# Tuning a minibinder against a Thermotogales hydrolase

The target, a HAD-superfamily hydrolase (subfamily IIIA) from Thermotogales: MIFKPDMIVEKVDDIDFEKLIKQGKTFFIFDFDNTLGYWRSSKILDGFEKILQKIKEAGGEVLIASNGKPRKLCLDGVEVFWRSGKPFAFKLRKVLKEKGVKNDQIVMIGDQIFTDVLVGKFLKAYTIKVEPLSKKEFFGTKFFRFLELITKPLWKR

The starting binder, 65 residues long: MSKEERKKKDKEFMRKVAGLSIGFNLKQAEADAKDGEYLKQGDFDSKEELKEAMTELFDKLIDND

Structure prediction before any mutation:
């Protein structure tokens, strides 16, 4: 099913990254807004910075991919790809190719089916849906939430 | 309903949803073009070329489901 995440968890903390890395899934792409921090925040939530660092210590790589305009995050040592164009992978695919990343290495993690999970599907990546951190979000996101609602029988099971 | 009929109906529904997603994202791409972002990051010369690329991605994904 083209909308169905490979894994659904409540939050990033619930993901066993070491297990994924042992399976060869070594490149982790995270959405930021409502996944690692609140919408339009410059700050990653407490605990997520440590999780990202643990991934790197275990031999994984981390990329943040956001559709938002460039802004400064309070986060060191993690590349952020702004204006990523999710759900479409045209630009992100180029970045991954330049880094030598194979499709079967990629994990895409985010809160939206019709941007985050779907871009992962176009990349042939492993897809993990998390619950959004809050209801506050960009107005355009409400359209994608409506699509999630009407397609729920196809992607949640 | 047979498994084949359900699969066909699911694909028809997925194509309709894909059309809504394409339409919305084309509107966003047009707005981004006014800010100089539209064609620089997608290697697309026109709205029509971008729409065709989006449609092809969805068609391949749905057809392989």
């Amino acid at each position: 099913m083209i909308f169905k995440p490979d894994m659904i968890v409540e939050k990033v903390d619930d993901i066993d990254f070491e297990k994924l890395i042992k399976q060869g899934k070594t490149f982790f792409i995270f959405d930021f807004d409502n996944t690692l921090g609140y919408w339009r925040s410059s700050k990653i939530l407490d605990g997520f910075e440590k999780i990202l660092q643990k991934i790197k210590e275990a031999g994984g790589e981390v990329l943040i991919a956001s559709n938002g305009k460039p802004r400064k995050l309070c986060l060191d040592g993690v590349e952020v790809f702004w204006r990523s164009g999710k759900p479409f992978a045209f630009k992100l695919r180029k970045v991954l190719k330049e880094k030598g990343v194979k499709n079967d290495q990629i994990v895409m993690i985010g809160d939206q089916i019709f941007t985050d999970v779907l871009v992962g599907k176009f990349l042939k990546a492993y897809t993990i849906k998390v619950e959004p951190l809050s209801k506050k979000e960009f107005f355009g996101t409400k359209f994608f939430r409506f699509l999630e609602l009407i397609t729920k029988p196809l992607w949640k099971r | 309903m047979s498994k084949e009929e359900r699969k066909k109906k699911d694909k028809e529904f997925m194509r309709k949803v894909a059309g809504l997603s394409i339409g919305f994202n084309l509107k966003q791409a047009e707005a981004d073009a006014k800010d100089g972002e539209y064609l620089k990051q997608g290697d697309f010369d026109s709205k029509e070329e971008l729409k065709e690329a989006m449609t092809e991605l969805f068609d391949k994904l749905i057809d392989n489901d």

The target's site is largely hydrophobic, with positively charged residues such as Arg83 and Lys94 alongside. The binder covers it with two helices and their connecting loop. All structures and changes in binding here are computed, not measured.

Each round mutates the best design so far and is compared with it. Mutated residues belong to the binder, and the partners they touch belong to the target.

## Round 1: Met14 to Lys, Phe44 to Tyr, Leu57 to Arg, Leu61 to Asn

Met14 touches the target's first three residues, Phe44 and Leu57 meet Phe90, and Leu61 meets Ile2, Lys121 and Phe122. What happens when all become more polar?

Prediction: Computed binding drops sharply, and no reliable pose emerges. Charged and polar groups probably suit these greasy surfaces poorly, though no single mutation can be blamed.

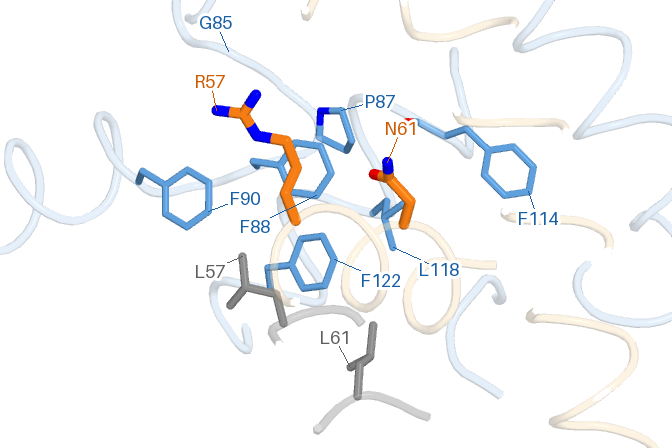
Leu57 to Arg and Leu61 to Asn, overlaid on the earlier pose near Phe90 and Phe122, with old side chains gray, new ones orange and target residues blue. Dashes in these pictures mark polar contacts in a single prediction; a bond that most other predictions lack is treated as absent in the text.

## Round 2: Phe24 to Leu, Glu37 to Lys, Asp43 to Ala, Ala53 to Gly

Phe24 rests on Gly140, Phe143 and Phe144, Glu37 grazes Arg83, Asp43 pairs with Lys94, and Ala53 touches Phe90. How do these replacements fare?

Prediction: Computed binding falls steeply, leaving the pose uncertain. Losing an aromatic ring and a salt bridge could hurt, as could a helix-loosening glycine.

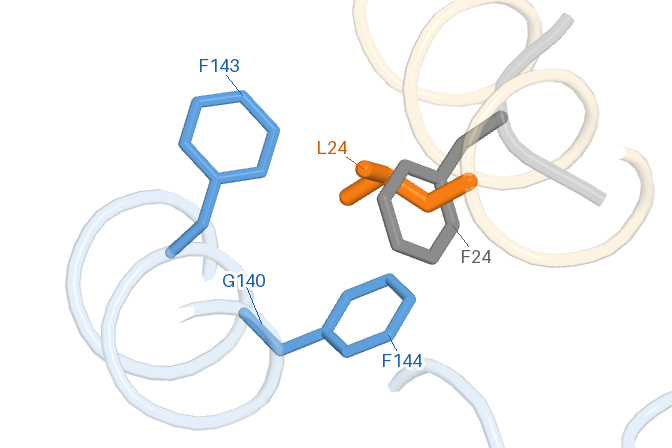
Phe24 to Leu beside target Gly140, Phe143 and Phe144.

## Round 3: Glu37 to Leu, Gly42 to Lys

These loop residues only brush Arg83 and Lys91, respectively. Does changing them matter?

Prediction: Computed binding stays about level, and neither mutation is kept. Leu37 leans on Arg83 while Lys42 finds no lasting partner, suggesting that both positions are peripheral.

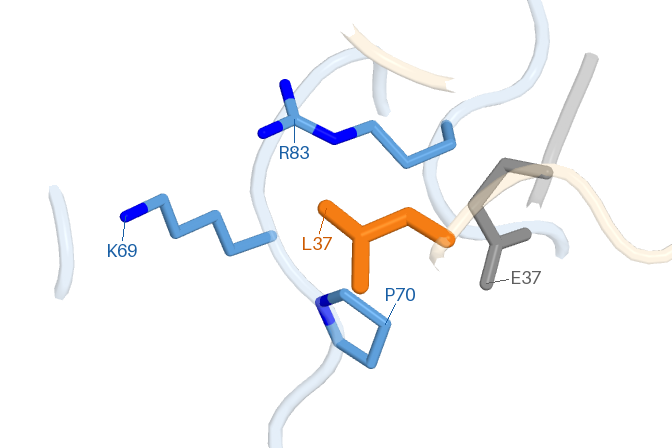
Glu37 to Leu near target Lys69, Pro70 and Arg83, with the old binder overlaid on the new pose.

## Round 4: Phe24 to Tyr, Leu57 to Asp

Phe24 lies against Gly140, Phe143 and Phe144, and Leu57 against Phe90 and Phe122. What do a hydroxyl and an acid do here?

Prediction: The pair is predicted to boost binding, and both mutations carry forward. Tyr24 keeps the ring's packing and hydrogen-bonds to the Gly140 backbone. Asp57 still touches both phenylalanines and forms a salt bridge with Arg93. Each polar group finds a partner, which likely explains the gain, though their shares are unknown.

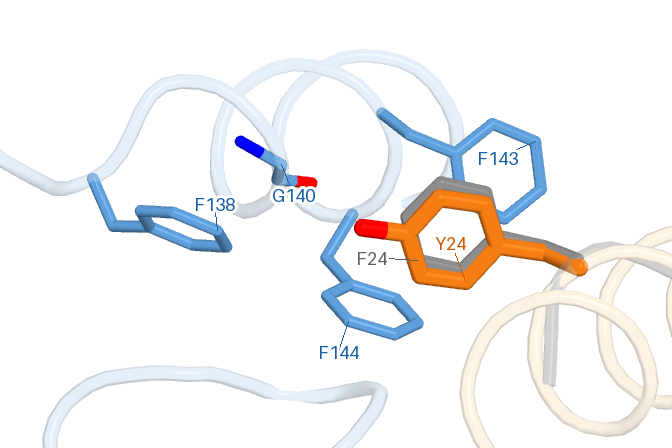
Phe24 to Tyr among target Phe138, Gly140, Phe143 and Phe144.

## Round 5: Phe44 to Leu, Met54 to Leu, Ile62 to Met, Asp65 to Trp

Phe44 and Met54 share Phe90, while Ile62 and Asp65 sit against Ile2. Will other hydrophobic shapes serve?

Prediction: Computed binding goes far down, with no dependable pose. Shape may matter here as much as greasiness.

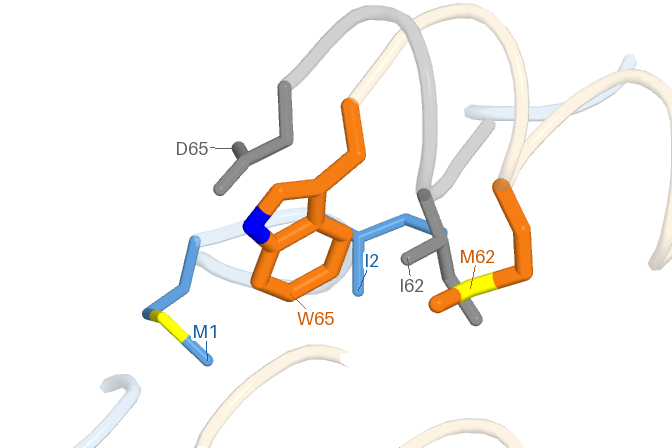
Asp65 to Trp and Ile62 to Met beside target Met1 and Ile2.

## Round 6: Gly42 to Gln, Phe58 to Leu

Gly42 has no regular partner, whereas Phe58 reaches Ile2, Phe88, Leu118 and Phe122. What follows from enlarging one and shrinking the other?

Prediction: A large loss of binding is predicted. Gln42 picks up Phe88, but Leu58 retains only Phe122. Since position 42 tolerated lysine, the likelier cause is that leucine cannot fill the ring's space.

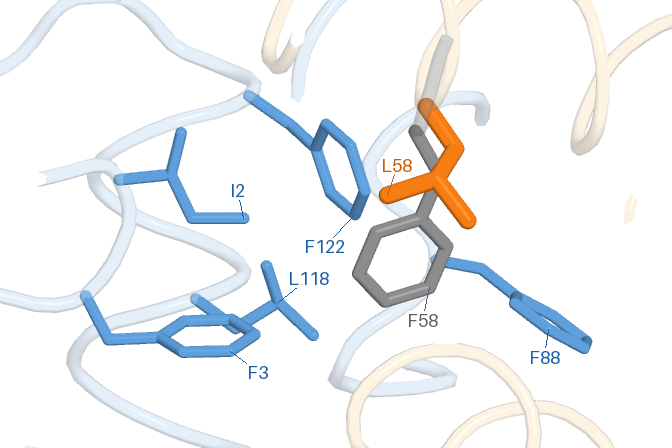
Phe58 to Leu amid target Ile2, Phe88, Leu118 and Phe122.

## Round 7: Asn25 to Leu, Asp35 to Asn, Gln41 to Asn, Leu61 to Phe

Asn25 touches Phe88, Asp35 pairs with Lys69, Gln41 skims Gly85, Phe90 and Lys91, and Leu61 nestles against Ile2, Lys121 and Phe122. How does this set do?

Prediction: Computed binding plunges, and the binder cannot be placed with confidence. Crowding at position 61 and the loss of Asp35's charge are plausible causes.

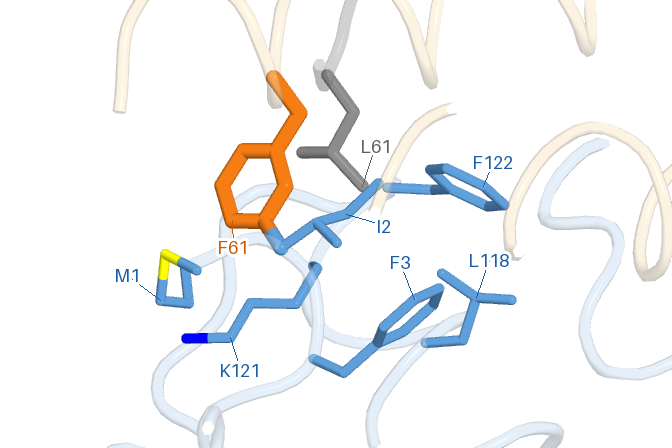
Leu61 to Phe near target Ile2, Lys121 and Phe122.

## Round 8: Val17 to Gln, Asp32 to Tyr

Val17 sits among Phe3, Phe114, Leu147 and Thr151, and Asp32 forms a salt bridge with Arg83. What do larger, uncharged side chains bring?

Prediction: They are predicted to diminish binding greatly. Gln17 keeps only Phe114 and Thr151, and Tyr32 has no stable contact. An amide in a greasy pocket and a broken salt bridge may both be costly.

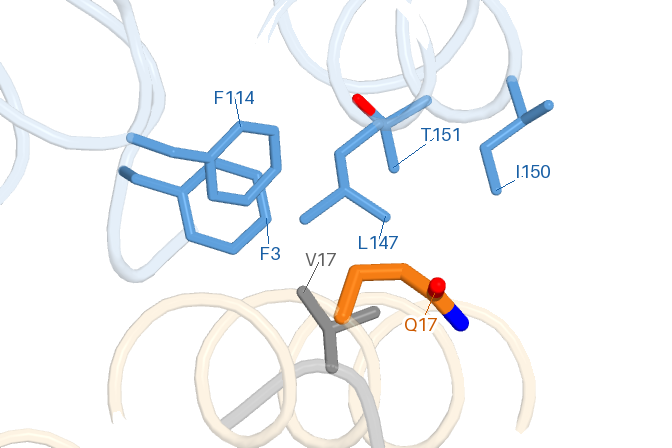
Val17 to Gln among target Phe3, Phe114, Leu147 and Thr151.

## Round 9: Asp10 to Met, Gly42 to Asp, Asp43 to Gln, Phe44 to Met

Asp10 touches Leu154 and pairs with Arg157. In the loop, Gly42 is free, Asp43 pairs with Lys94 and Phe44 meets Phe90. What is the combined effect?

Prediction: Computed binding goes down heavily, without a trustworthy pose. The acids that formed salt bridges and the ring on Phe90 disappear together, so the cause is unresolved.

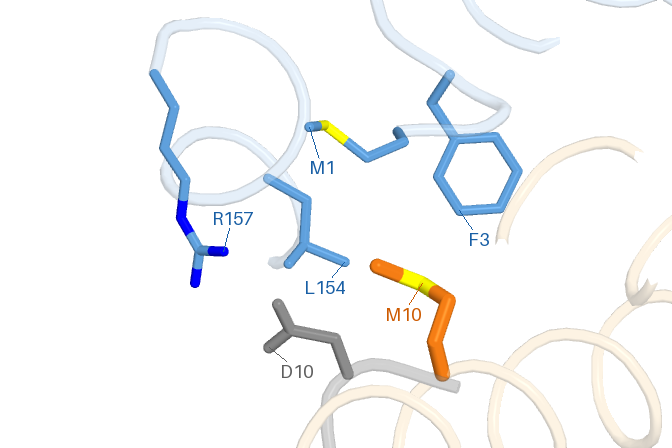
Asp10 to Met near target Leu154 and Arg157, overlaid on the earlier pose.

## Round 10: Met14 to Ile, Leu20 to Ile, Asp32 to Glu, Phe44 to Tyr

Met14 contacts Ile2 and Phe3, Leu20 contacts Phe143, Asp32 pairs with Arg83, and Phe44 meets Phe90. Do conservative swaps make a difference?

Prediction: Computed binding goes down. The new residues keep their partners, but binder Val17 loses Thr151 and binder Ile62 loses Ile2. Small shifts in fit may be responsible.

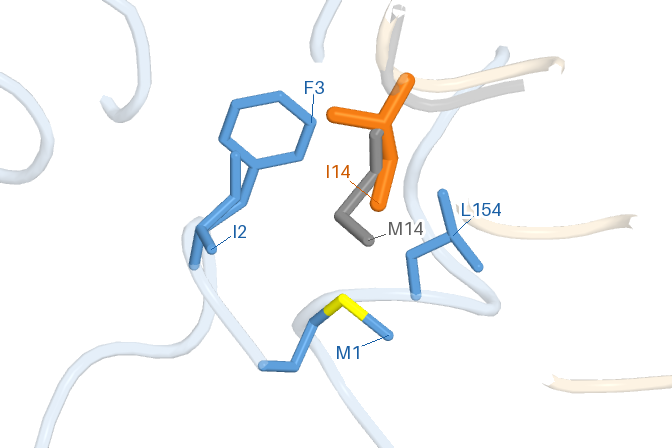
Met14 to Ile near target Ile2, Phe3 and Leu154.

## Round 11: Val17 to Ala, Tyr38 to His

Val17 occupies the pocket by Phe3 and Phe114, while Tyr38 makes no consistent contact. How do smaller residues perform?

Prediction: Computed binding is essentially unchanged, so the best design so far stands. Ala17 touches only Phe3, His38 stays free, and binder Tyr24 loses its hydrogen bond. The contacts do not explain why this costs so little.

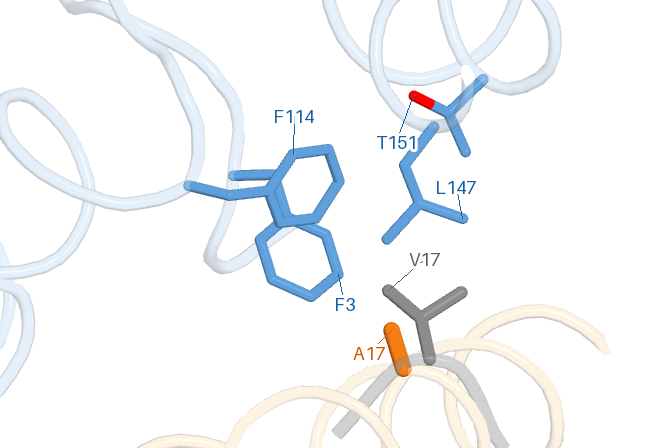
Val17 to Ala among target Phe3, Phe114, Leu147 and Thr151.

## Round 12: Met54 to His, Asp57 to Ala

Met54 lies on Phe88 and Phe90, and Asp57 touches Phe90 and Phe122 while pairing with Arg93. Which way does binding move?

Prediction: Computed binding declines. His54 keeps both aromatic neighbors, but Ala57 holds only Phe122. The missing salt bridge is a likely cause, though histidine's polarity may contribute.

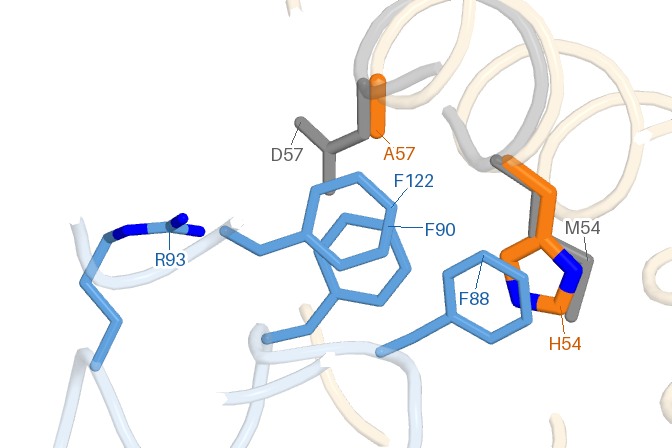
Met54 to His and Asp57 to Ala near target Phe88, Phe90, Arg93 and Phe122.

## Round 13: Lys40 to Tyr, Gln41 to Phe

Lys40 has no settled partner, and Gln41 only skims Gly85, Phe90 and Lys91. What do aromatic rings do in this loop?

Prediction: Computed binding goes up, and both mutations are kept. Neither ring makes steady contact in this model, so direct packing does not explain the gain. Removing a lysine near a positively charged surface may help.

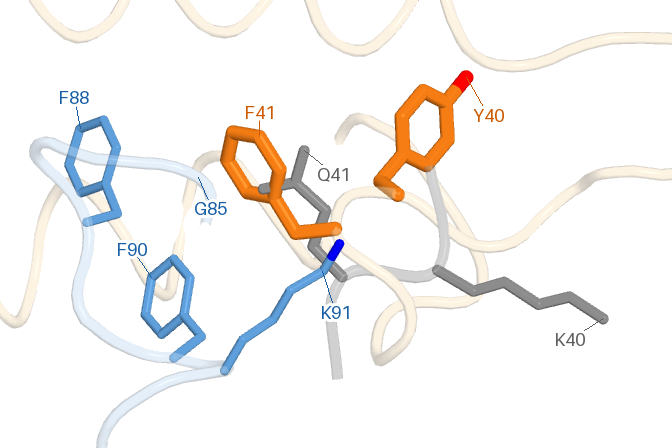
Gln41 to Phe and Lys40 to Tyr near target Gly85, Phe88, Phe90 and Lys91.

## Round 14: Glu4 to Lys, Met14 to Thr

Glu4 has no fixed contact, while Met14 rests on Met1 and Ile2. How does this pairing turn out?

Prediction: It is predicted to diminish binding severely, and no convincing pose appears. Either the charge reversal or the shorter side chain in these surroundings could be responsible.

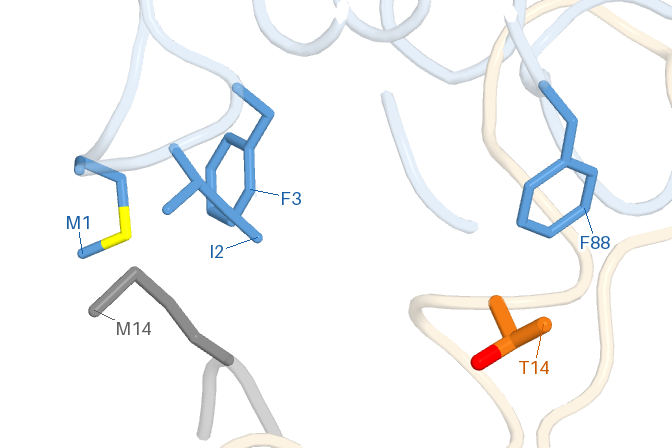
Met14 to Thr near target Met1, Ile2 and Phe3, overlaid on the earlier pose.

## Round 15: Phe13 to Glu, Met54 to Ile, Asp57 to Thr, Ile62 to Leu

Phe13 covers Phe3, Thr151 and Leu154, Met54 meets Phe88 and Phe90, Asp57 pairs with Arg93, and Ile62 touches Ile2. What comes of changing both helices?

Prediction: Computed binding tumbles, with the pose left in doubt. The set puts a charge on a hydrophobic patch and removes Arg93's partner, both plausible penalties.

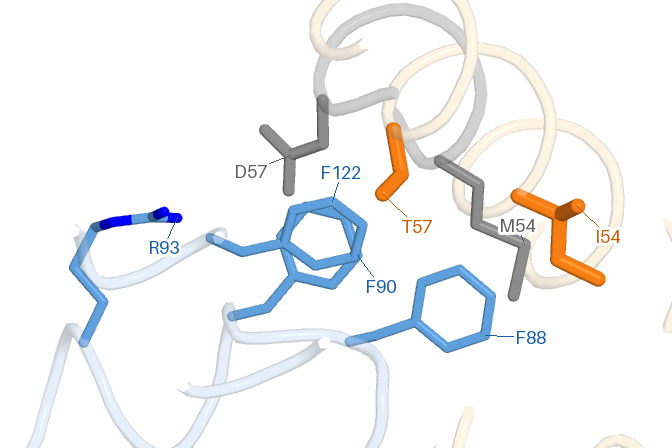
Asp57 to Thr and Met54 to Ile near target Phe88, Phe90, Arg93 and Phe122.

## Round 16: Phe41 to Glu, Phe44 to Leu

Phe41 lacks a constant partner, and Phe44 lies on Phe90. What happens without their rings?

Prediction: The change is predicted to diminish binding. Glu41 touches Phe90 and Lys91, and Leu44 keeps Phe90, but binder Asp43 loses its salt bridge with Lys94. The rings may help position the loop.

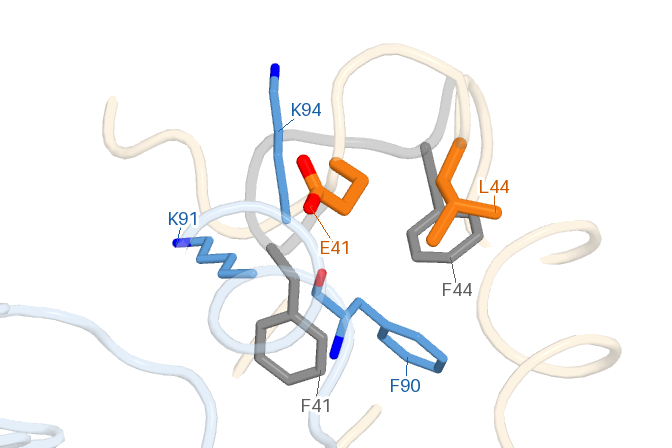
Phe41 to Glu and Phe44 to Leu near target Phe90, Lys91 and Lys94, with the old binder overlaid on the new pose.

## Round 17: Glu12 to Ala, Phe13 to Leu, Met14 to Thr, Ser21 to Val

Glu12 is free, Phe13 covers Phe3, Thr151 and Leu154, Met14 meets Met1 and Ile2, and Ser21 grazes Pro87, Phe88 and Phe144. How does the reworked first helix fare?

Prediction: Computed binding rises, and all four mutations stay. Ala12 remains free, Leu13 keeps Leu154, Thr14 touches Ile2 and Phe3, and Val21 reaches Phe114. Binder Val17 gains Phe3 and Thr151, suggesting that smaller neighbors let the helix settle. Thr14 also appeared in round 14, so the accompanying mutations evidently matter.

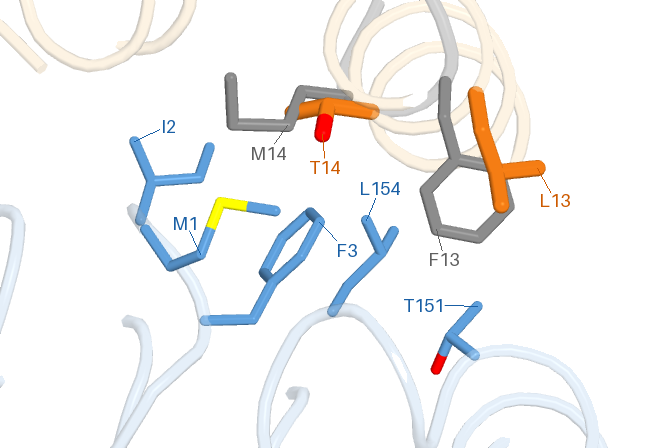
Met14 to Thr and Phe13 to Leu near target Ile2, Phe3 and Leu154.

## The resulting design

The best design overall combines rounds 4, 13 and 17: MSKEERKKKDKALTRKVAGLVIGYNLKQAEADAKDGEYLYFGDFDSKEELKEAMTEDFDKLIDND

Its predicted binding is far stronger than the starting binder's, with a confidently modelled interface. Here the binder's loop engages the target: Tyr40 lies on Arg83, Phe41 on Gly85 and Phe88, and the backbones of Leu39 and Tyr40 hydrogen-bond to Lys91.

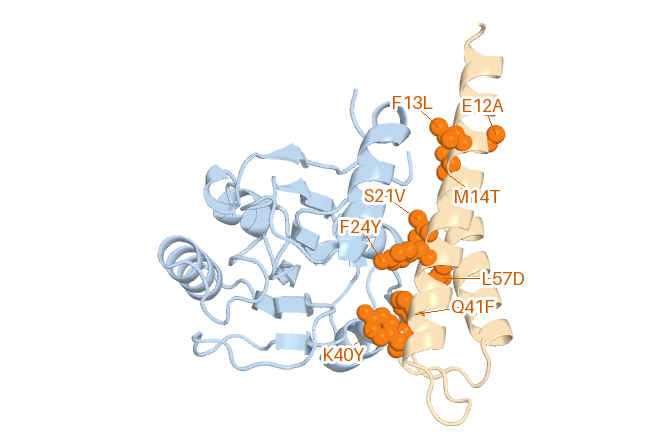
The final complex, with the target pale blue, the binder pale orange and side chains that differ from the start as orange spheres.

## What this target wants

The predictions favor a hydrophobic core: binder Phe44, Met54, Phe58 and Leu61 against the surface formed by target Ile2, Phe88, Phe90 and Phe122. On the first helix, they favor compact side chains at 13, 14, 17 and 21, plus Tyr24, whose ring packs while its hydroxyl reaches target Gly140. In the loop, they favor aromatic residues at 40 and 41.

Around that core, they favor acids at binder positions 32, 43 and 57, facing target Arg83, Lys94 and Arg93. The changes to avoid are removing those acids, shrinking Phe58, and placing unpartnered polar groups on greasy patches. Because mutations always came in groups, these preferences remain inferences about individual positions.